# Nanobody design against the bacterial ribonuclease P protein

A tyrosine on a helix near the N terminus stands out in this site on the protein component of bacterial ribonuclease P, with two loops of the starting nanobody gathered around it.

Target sequence: MKLHKEFQYVYNKGKNQHSQSVVLFFLPQPGVRKVGFTATKKLGNAVKRNRAKRRLRALFCEYSDSFKDGTYVFVAKAAIFDAPFEKLTNDFNKVLSRAKTLT

Starting nanobody: ELQLVESGGGLVQAGGSLTVSCAASGDVSHINYMGWSRQAPGKERELVAEILSGGEIDYADTVKGRFTISRDNAKNTLYLQMNSLKPEDTAMYYCAAISGKYIRDIDEHWGQGTQVTVSG

In silico complex, binder last:
Amino acid sequence: MKLHKEFQYVYNKGKNQHSQSVVLFFLPQPGVRKVGFTATKKLGNAVKRNRAKRRLRALFCEYSDSFKDGTYVFVAKAAIFDAPFEKLTNDFNKVLSRAKTLT
Amino acid sequence: ELQLVESGGGLVQAGGSLTVSCAASGDVSHINYMGWSRQAPGKERELVAEILSGGEIDYADTVKGRFTISRDNAKNTLYLQMNSLKPEDTAMYYCAAISGKYIRDIDEHWGQGTQVTVSG
């Protein structure tokens, strides 16, 4: 999936939360459930970027019914490749919790 | 194009204070995040303190109450005031930022670090 103008809008207007491996941009929107995955520019080539997106999707799938309505844009940082899965899960939980997206 | 340069590190006695700085230059107009991390020899890099574009601040538990992060927007400079320093605070201190006008260009930037050594 490629980024769209609506993800740019969330980047511009949404709240952001950071961790070592992932950044979240979130815009609350009643009745909307949209999720996008991307990576920092330094991750570079399509192979690395697709790997990073797959890891983000796997992490997101662990949080099924606990999300607020809105648009979520997750950005993988280079550290996503170096950390064990448990560390990535903690980072993911940190950004979601701090953005107050979990119920 | 964003560049980060840390300074202000040095040797300090336990219980002392030190301020480290991170000067941002280049494309400073779209910084979403700035923060301090540190890495001691043989250890993983760890977050110390962070400021988001909205002004929200967070600290690692190990430095709460002793360290203060601040930013001077006019100078595009990030500060870390470190008080009550301990030998375990000895590390290379790195400045990091997340920036980009467009989400397709978002990137992470690191400085080269400044050494803080606490003798005790």
């Amino acid at each position: 999936m490629k980024l769209h103008k609506e993800f740019q809008y969330v980047y511009n207007k949404g709240k952001n939360q950071h961790s070592q491996s992932v950044v979240l941009f979130f815009l609350p929107q009643p009745g909307v459930r949209k999720v996008g995955f991307t990576a920092t520019k330094k991750l570079g080539n399509a192979v690395k970027r697709n790997r990073a997106k797959r890891r983000l999707r796997a992490l997101f799938c662990e949080y099924s019914d606990s999300f607020k309505d809105g648009t979520y844009v997750f950005v993988a940082k280079a550290a996503i490749f170096d950390a064990p899965f448990e560390k990535l899960t903690n980072d993911f939980n940190k950004v979601l919790s701090r953005a107050k997206t979990l119920t | 194009e964003l560049q980060l340069v840390e300074s202000g590190g040095g040797l300090v006695q336990a219980g002392g204070s030190l301020t480290v700085s991170c000067a941002a230059s280049g494309d400073v107009s779209h910084i979403n995040y700035m923060g301090w991390s540190r890495q001691a020899p043989g250890k993983e890099r760890e977050l110390v303190a962070e400021i988001l574009s909205g002004g929200e601040i967070d600290y690692a538990d190990t430095v709460k109450g002793r360290f203060t992060i601040s930013r001077d927007n006019a100078k595009n400079t990030l500060y870390l005031q470190m008080n009550s320093l301990k030998p375990e605070d000895t590390a290379m201190y790195y400045c990091a930022a997340i920036s980009g006008k467009y989400i397709r260009d978002i990137d992470e930037h690191w400085g080269q670090g400044t050494q803080v050594t606490v003798s005790g």

All structures and binding effects described here are model predictions, and none is an experimental result. Residues are numbered sequentially along each chain, without an antibody numbering scheme.

That tyrosine, target Tyr11, touches binder Asn32 in CDR1 and Gly100, Ile103 and Ile106 in CDR3. Acidic binder residues form salt bridges with target Lys41, Lys77 and Arg98. Each mutant carries replacements in the binder and is compared with its parent, the best design up to that point.

## Mutant 1

Ile98 to Leu changes a CDR3 residue that rests against target His18. The replacement is predicted to improve binding and is carried forward.

Leu98 lies against target Val23 instead. Binder Asn32 and Glu50 gain hydrogen bonds to target Asn16 and His18, respectively, while binder Leu52 leaves His18 and binder Ile106 leaves target Val75. Moving the branch point outward may help the side chain fit this nonpolar surface.

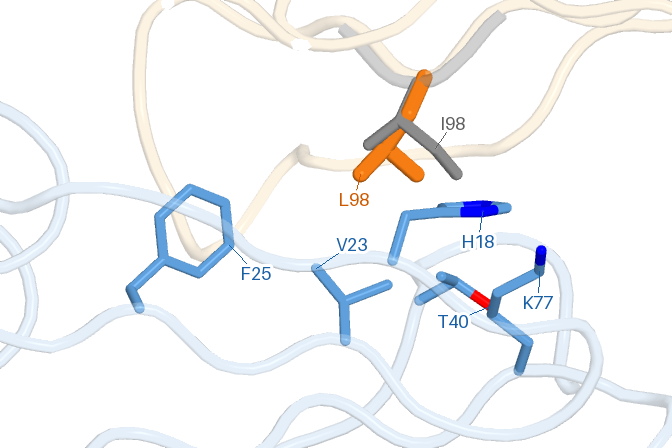
Ile98 to Leu near target His18, Val23 and Phe25, with the old side chain gray, the new one orange and target residues blue. Dashes in these pictures mark polar contacts in a single prediction; the text follows the consensus of the predictions, so the two can differ.

## Mutant 2

Asn32 to Trp, Gly100 to Asp, Ile103 to Leu and Asp107 to Trp come together. The first three positions contact target Tyr11, with Ile103 also reaching target Phe7, Gln8 and Thr38. Asp107 lies along target Lys41 and Lys42.

Predicted affinity decreases sharply, and the parent stays. No reliable binding pose emerges, so the cause is unclear, although crowding around Tyr11 is plausible.

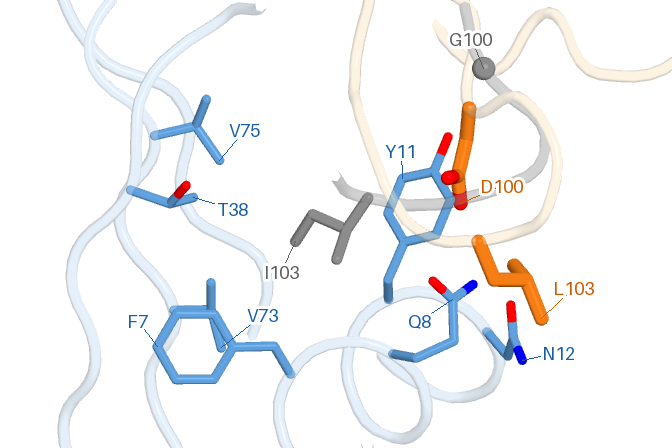
Ile103 to Leu and Gly100 to Asp, overlaid on the parent's pose near target Phe7, Gln8 and Tyr11.

## Mutant 3

This mutant combines Asn32 to Arg, Tyr33 to Ile, Asp58 to Glu and Glu108 to Asp. Asn32 touches target Tyr11, Asn16 and Phe25, and Tyr33 meets target His18. Asp58 pairs with target Lys94 and Arg98, and Glu108 with target Lys77.

It comes out far behind in the prediction and is dropped. Its placement is uncertain. Losing the ring beside His18 or changing the reach of the acids could contribute.

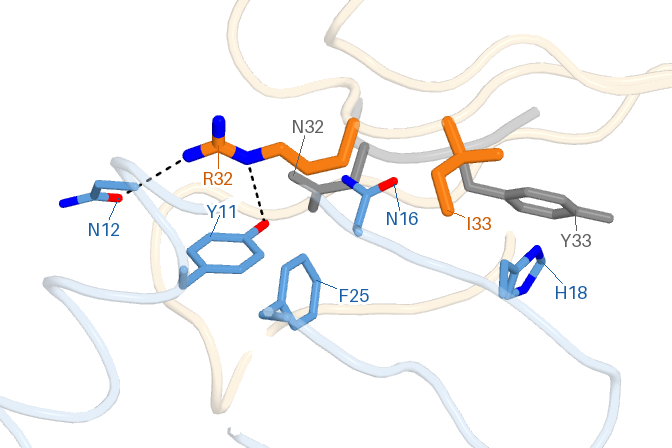
Asn32 to Arg and Tyr33 to Ile, with target Tyr11, Asn16, His18 and Phe25.

## Mutant 4

Lys101 to Ile alters a CDR3 residue whose backbone hydrogen-bonds to target Gln8. Predicted affinity is essentially unchanged, and the parent keeps lysine. Isoleucine makes the same bond, suggesting that this position contributes mainly through its main chain.

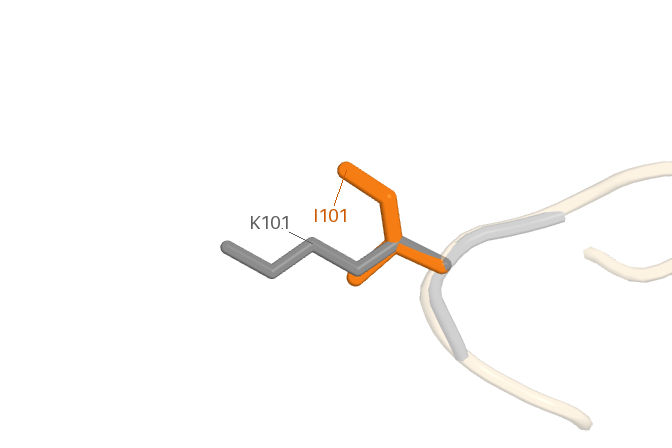
Lys101 to Ile, with no target residue near enough to draw.

## Mutant 5

Asn32 to Lys and Tyr33 to Trp change neighbors in CDR1. Asn32 hydrogen-bonds to target Tyr11 and Asn16 and touches Phe25, while Tyr33 leans on target His18. The pair outperforms the parent in silico, and both replacements are kept.

Lys32 hydrogen-bonds to the backbone of Tyr11, lies against Tyr11 and Phe25, and retains the main-chain bond to Asn16. Trp33 stays on His18. Binder Arg104 now touches target His4, while binder Glu50 loses its bond to His18. Lysine's long hydrocarbon stem may suit the aromatic surface, and the larger indole may cover histidine better, but their contributions cannot be separated.

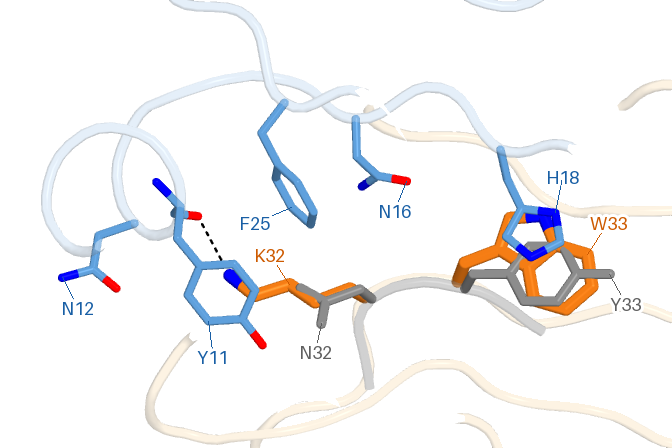
Asn32 to Lys and Tyr33 to Trp beside target Tyr11, Asn16, His18 and Phe25.

## Mutant 6

Arg104 to Glu reverses the charge of the CDR3 residue touching target His4. The mutant finishes about level in the prediction and is not adopted. Glu104 only grazes target Gln8 and Lys41, so arginine's contact with His4 appears to be worth little.

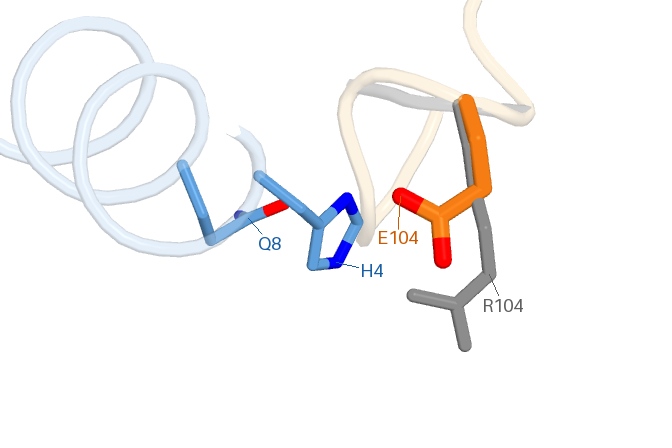
Arg104 to Glu near target His4 and Gln8.

## Mutant 7

Glu50 to Asp shortens a CDR2 acid paired with target Arg98. Ile106 to Thr changes a residue that sits against target Tyr11 and Phe25 and bonds, backbone to backbone, with target Lys41. Together they are predicted to impair binding, and neither is kept.

The salt bridge and backbone bond survive. Thr106 hydrogen-bonds to Tyr11 but leaves Phe25, which binder Leu98 now touches. A smaller, polar side chain probably suits this aromatic patch less well, though Asp50 may share the cost.

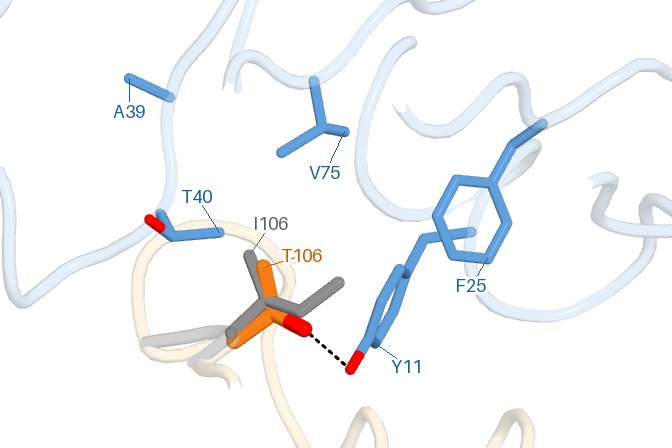
Ile106 to Thr among target Tyr11, Phe25, Thr40 and Val75.

## Mutant 8

Leu98 to Val and Ile106 to Phe redistribute bulk in CDR3, where Leu98 touches target Val23 and Ile106 touches target Tyr11 and Phe25. The mutant underperforms in silico, leaving the parent in place.

Val98 contacts target His18 instead of Val23. Phe106 adds target Val23, Thr40 and Val75, while binder Lys32 loses Phe25. The ring may displace its neighbors, or valine may be too short; broader contact at position 106 does not ensure a better design.

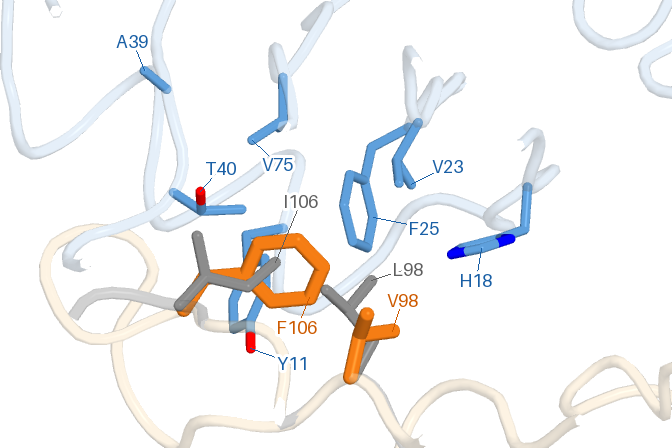
Ile106 to Phe and Leu98 to Val, with target Tyr11, His18, Val23 and Phe25.

## Mutant 9

Leu98 to Ile restores the starting residue at the position touching target Val23. Gly100 to Phe adds a ring where the binder's backbone bonds to target Tyr11. Predicted affinity decreases greatly, and both are discarded.

No dependable complex is modelled. Ile98 allows a defined interface in the starting design, which makes Phe100 the likelier culprit, perhaps through crowding.

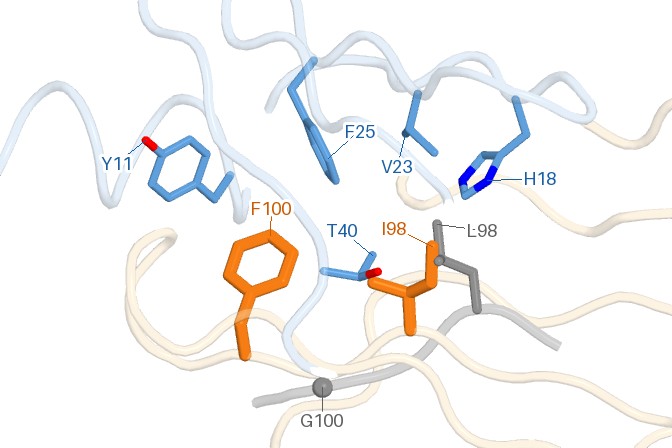
Leu98 to Ile and Gly100 to Phe near target Tyr11, His18 and Val23.

## Mutant 10

Trp33 to Ser removes the ring on target His18, and Gly100 to Thr puts a branched side chain at the backbone contact with target Tyr11. The combination is predicted to impair binding severely and is set aside.

The nanobody finds no clear pose. As in mutants 2 and 9, the loop may need glycine's small size or flexibility, but losing tryptophan could also account for the result.

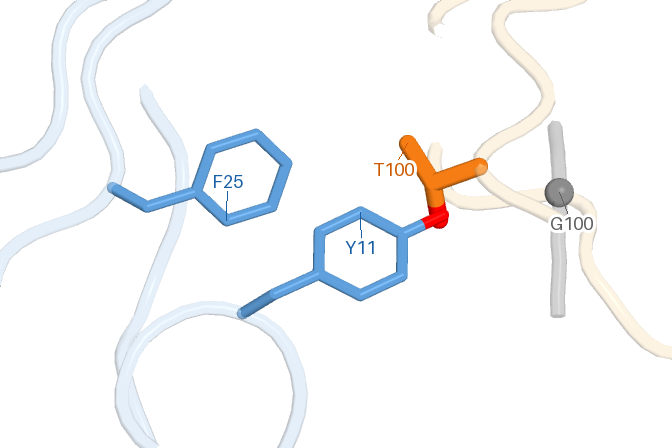
Gly100 to Thr, overlaid on the parent's pose beside target Tyr11 and Phe25.

## Mutant 11

Ile103 to Ser and Ile106 to Met change two residues flanking target Tyr11. Ile103 also contacts target Phe7, Gln8 and Thr38, and Ile106 contacts target Phe25 and Lys41. The mutant comes out far behind in the prediction, so both isoleucines stay.

Ser103 retains only Tyr11. Met106 spreads onto target Val23, Thr40 and Val75 but loses the backbone bond to Lys41. Emptying a largely hydrophobic pocket and loosening the loop's main-chain attachment are both plausible causes.

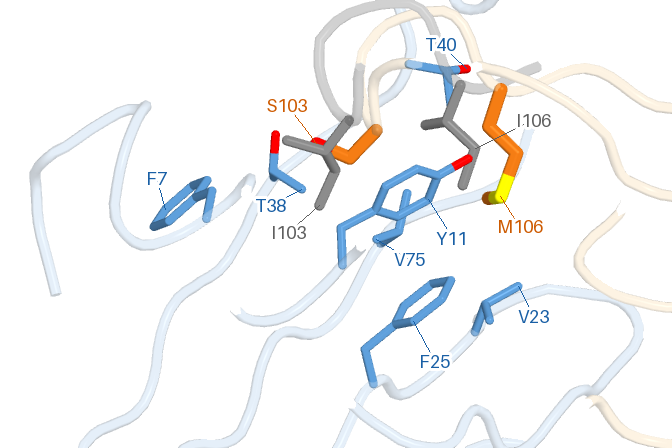
Ile106 to Met and Ile103 to Ser among target Phe7, Tyr11, Phe25 and Thr38.

## Mutant 12

Leu98 to Ala trims the side chain resting on target Val23. Predicted affinity decreases steeply, and leucine is retained.

This replacement alone leaves the pose unresolved. Since isoleucine and valine both permit a defined interface, alanine probably supplies too little nonpolar bulk to meet the target or support CDR3.

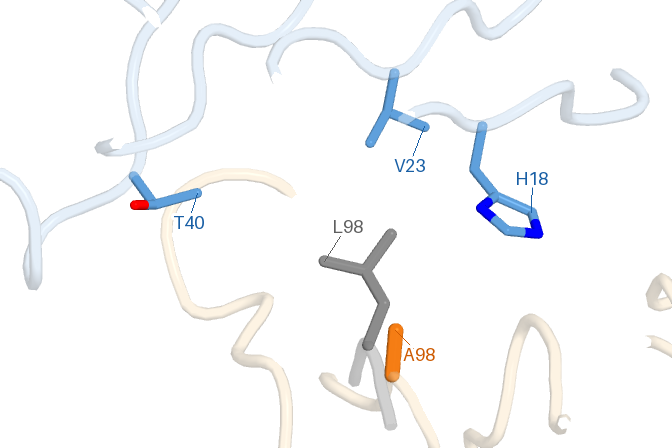
Leu98 to Ala near target His18, Val23 and Thr40.

## Mutant 13

Ile103 to Pro is paired with Glu108 to Trp. Ile103 sits by target Phe7 and Tyr11 and bonds through its backbone to Gln8, while Glu108 engages target Lys42 and Lys77. The mutant heavily underperforms in silico and is rejected.

Its contacts cannot be assigned reliably. Proline restricts the backbone and lacks an amide hydrogen, and tryptophan cannot form a salt bridge, so either could be responsible.

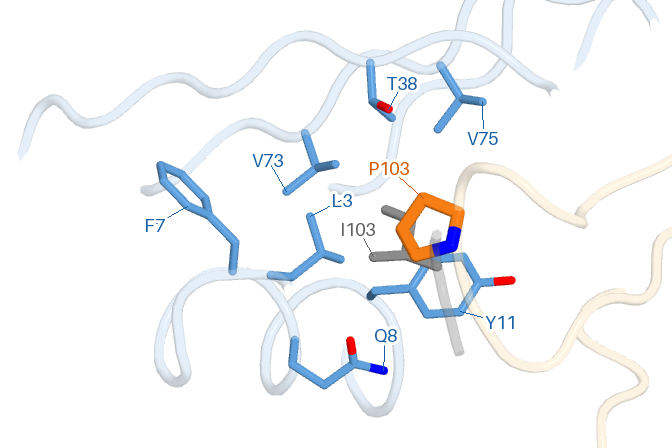
Ile103 to Pro, with target Phe7, Gln8, Tyr11 and Thr38.

## Mutant 14

The replacements are Trp33 to Tyr, Leu52 to Phe, Ser53 to Asp and Arg104 to Glu. The old residues touch target His18, Arg98, Asn16 and His4, respectively. Predicted affinity decreases, and the parent stands.

Tyr33 hydrogen-bonds to His18, Phe52 covers target Asn16 through His18, and Glu104 bonds to His4, while Asp53 scarcely reaches Asn16. With so much contact gained, the interface offers no clear explanation for the decline.

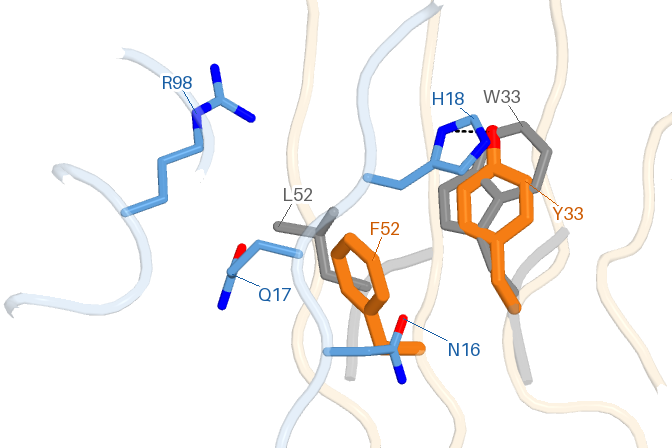
Leu52 to Phe and Trp33 to Tyr beside target Asn16, Gln17, His18 and Arg98.

## Mutant 15

Glu56 to Arg reverses a CDR2 charge that has no stable contact with the target. Predicted binding stays about the same, and glutamate remains. Arg56 approaches the likewise positive target Arg98, but exposure to solvent may soften the repulsion.

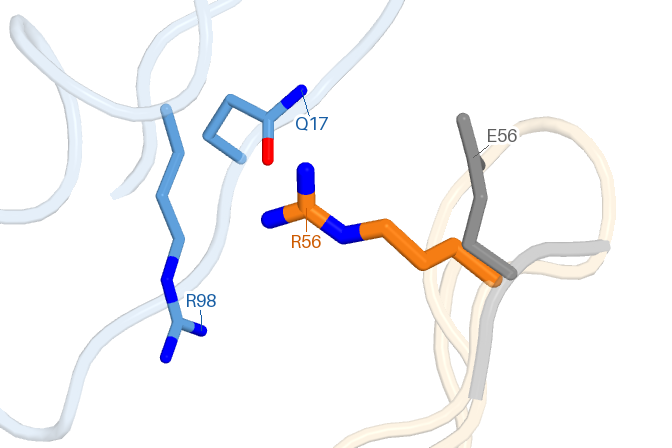
Glu56 to Arg near target Gln17 and Arg98.

## Mutant 16

This mutant joins Leu52 to Ser, Asp58 to Asn, Ile103 to Leu and Arg104 to Glu. Leu52 and Asp58 touch target Arg98, the latter with a salt bridge. Ile103 lies against target Phe7, Gln8, Tyr11 and Thr38, and Arg104 against target His4. The mutant comes out ahead in the prediction and becomes the parent.

Leu103 trades side-chain contact with Gln8 for target Val73 while keeping its backbone bond, and binder Ile106 regains target Val75. Glu104 hydrogen-bonds to His4. Asn58 touches Arg98 without a salt bridge, and Ser52 just brushes target Asn16. A closer hydrophobic fit of CDR3 may explain the gain, though no single replacement can be credited; Glu104 alone is neutral in mutant 6.

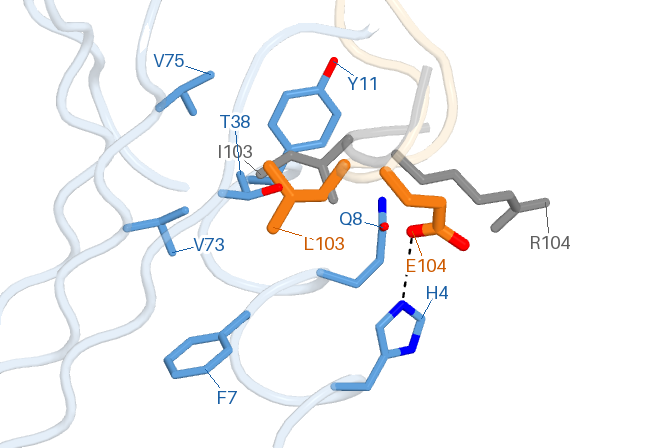
Ile103 to Leu and Arg104 to Glu among target His4, Phe7, Tyr11 and Val73.

## Mutant 17

Ser52 to Glu, Glu104 to Tyr, Asp107 to Thr and Glu108 to Ala are made together. Ser52 skims target Asn16, and Glu104 bonds to target His4. Asp107 contacts target Lys41 and Lys42, and Glu108 contacts target Lys42 and Lys77.

The set is predicted to impair binding strongly and is not kept. No trustworthy pose results. Stripping three acids from CDR3 probably weakens its match to this lysine-rich surface, though Glu52 may also contribute.

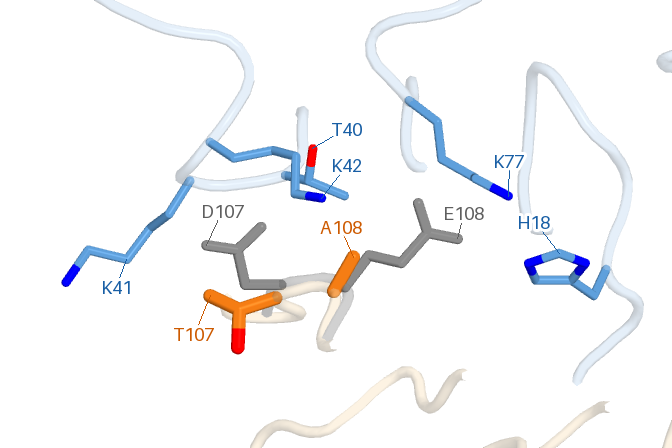
Glu108 to Ala and Asp107 to Thr, overlaid on the parent's pose near target Lys41, Lys42 and Lys77.

## The resulting design

Mutant 16 is the best overall and far outperforms the starting nanobody in silico, with a confidently modelled interface. It carries Asn32 to Lys, Tyr33 to Trp, Leu52 to Ser, Asp58 to Asn, Ile98 to Leu, Ile103 to Leu and Arg104 to Glu.

Final sequence: ELQLVESGGGLVQAGGSLTVSCAASGDVSHIKWMGWSRQAPGKERELVAEISSGGEINYADTVKGRFTISRDNAKNTLYLQMNSLKPEDTAMYYCAALSGKYLEDIDEHWGQGTQVTVSG

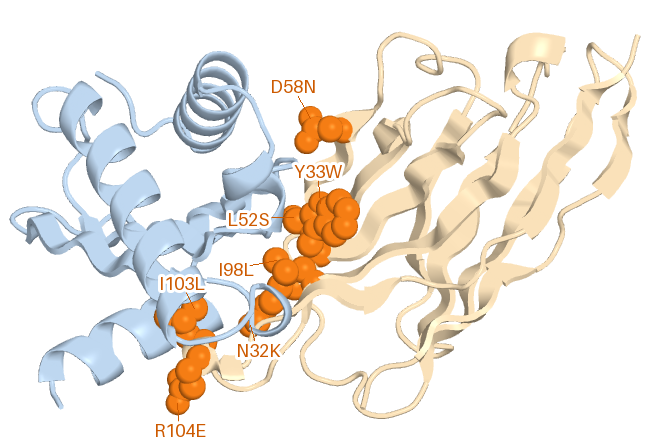
The whole final complex, with the target pale blue, the binder pale orange and side chains that differ from the start as orange spheres.

## What this target wants from a binder

The predictions favor a CDR3 with medium-sized aliphatic side chains: Leu98 on target Val23, Leu103 among target Phe7, Tyr11, Thr38 and Val73, and Ile106 against target Tyr11, Phe25 and Val75. Of these, only position 98 is tested alone. The loop's backbone bonds to target Gln8, Tyr11, Lys41 and Lys42, while its Asp105, Asp107 and Glu108 face the target's lysines.

In CDR1, the favored pairing is a long Lys32 along target Tyr11 and Phe25 with an aromatic Trp33 on target His18. In CDR2, Glu50 retains a salt bridge to target Arg98. Binder positions 56, 101 and 104 tolerate the single replacements tried.

The predictions argue against shrinking binder Leu98. They also discourage replacing Gly100, placing small polar residues at 103 or 106, introducing proline at 103, and removing the ring at 33 or the acids at 107 and 108, although these cautions rest on mutants with several replacements.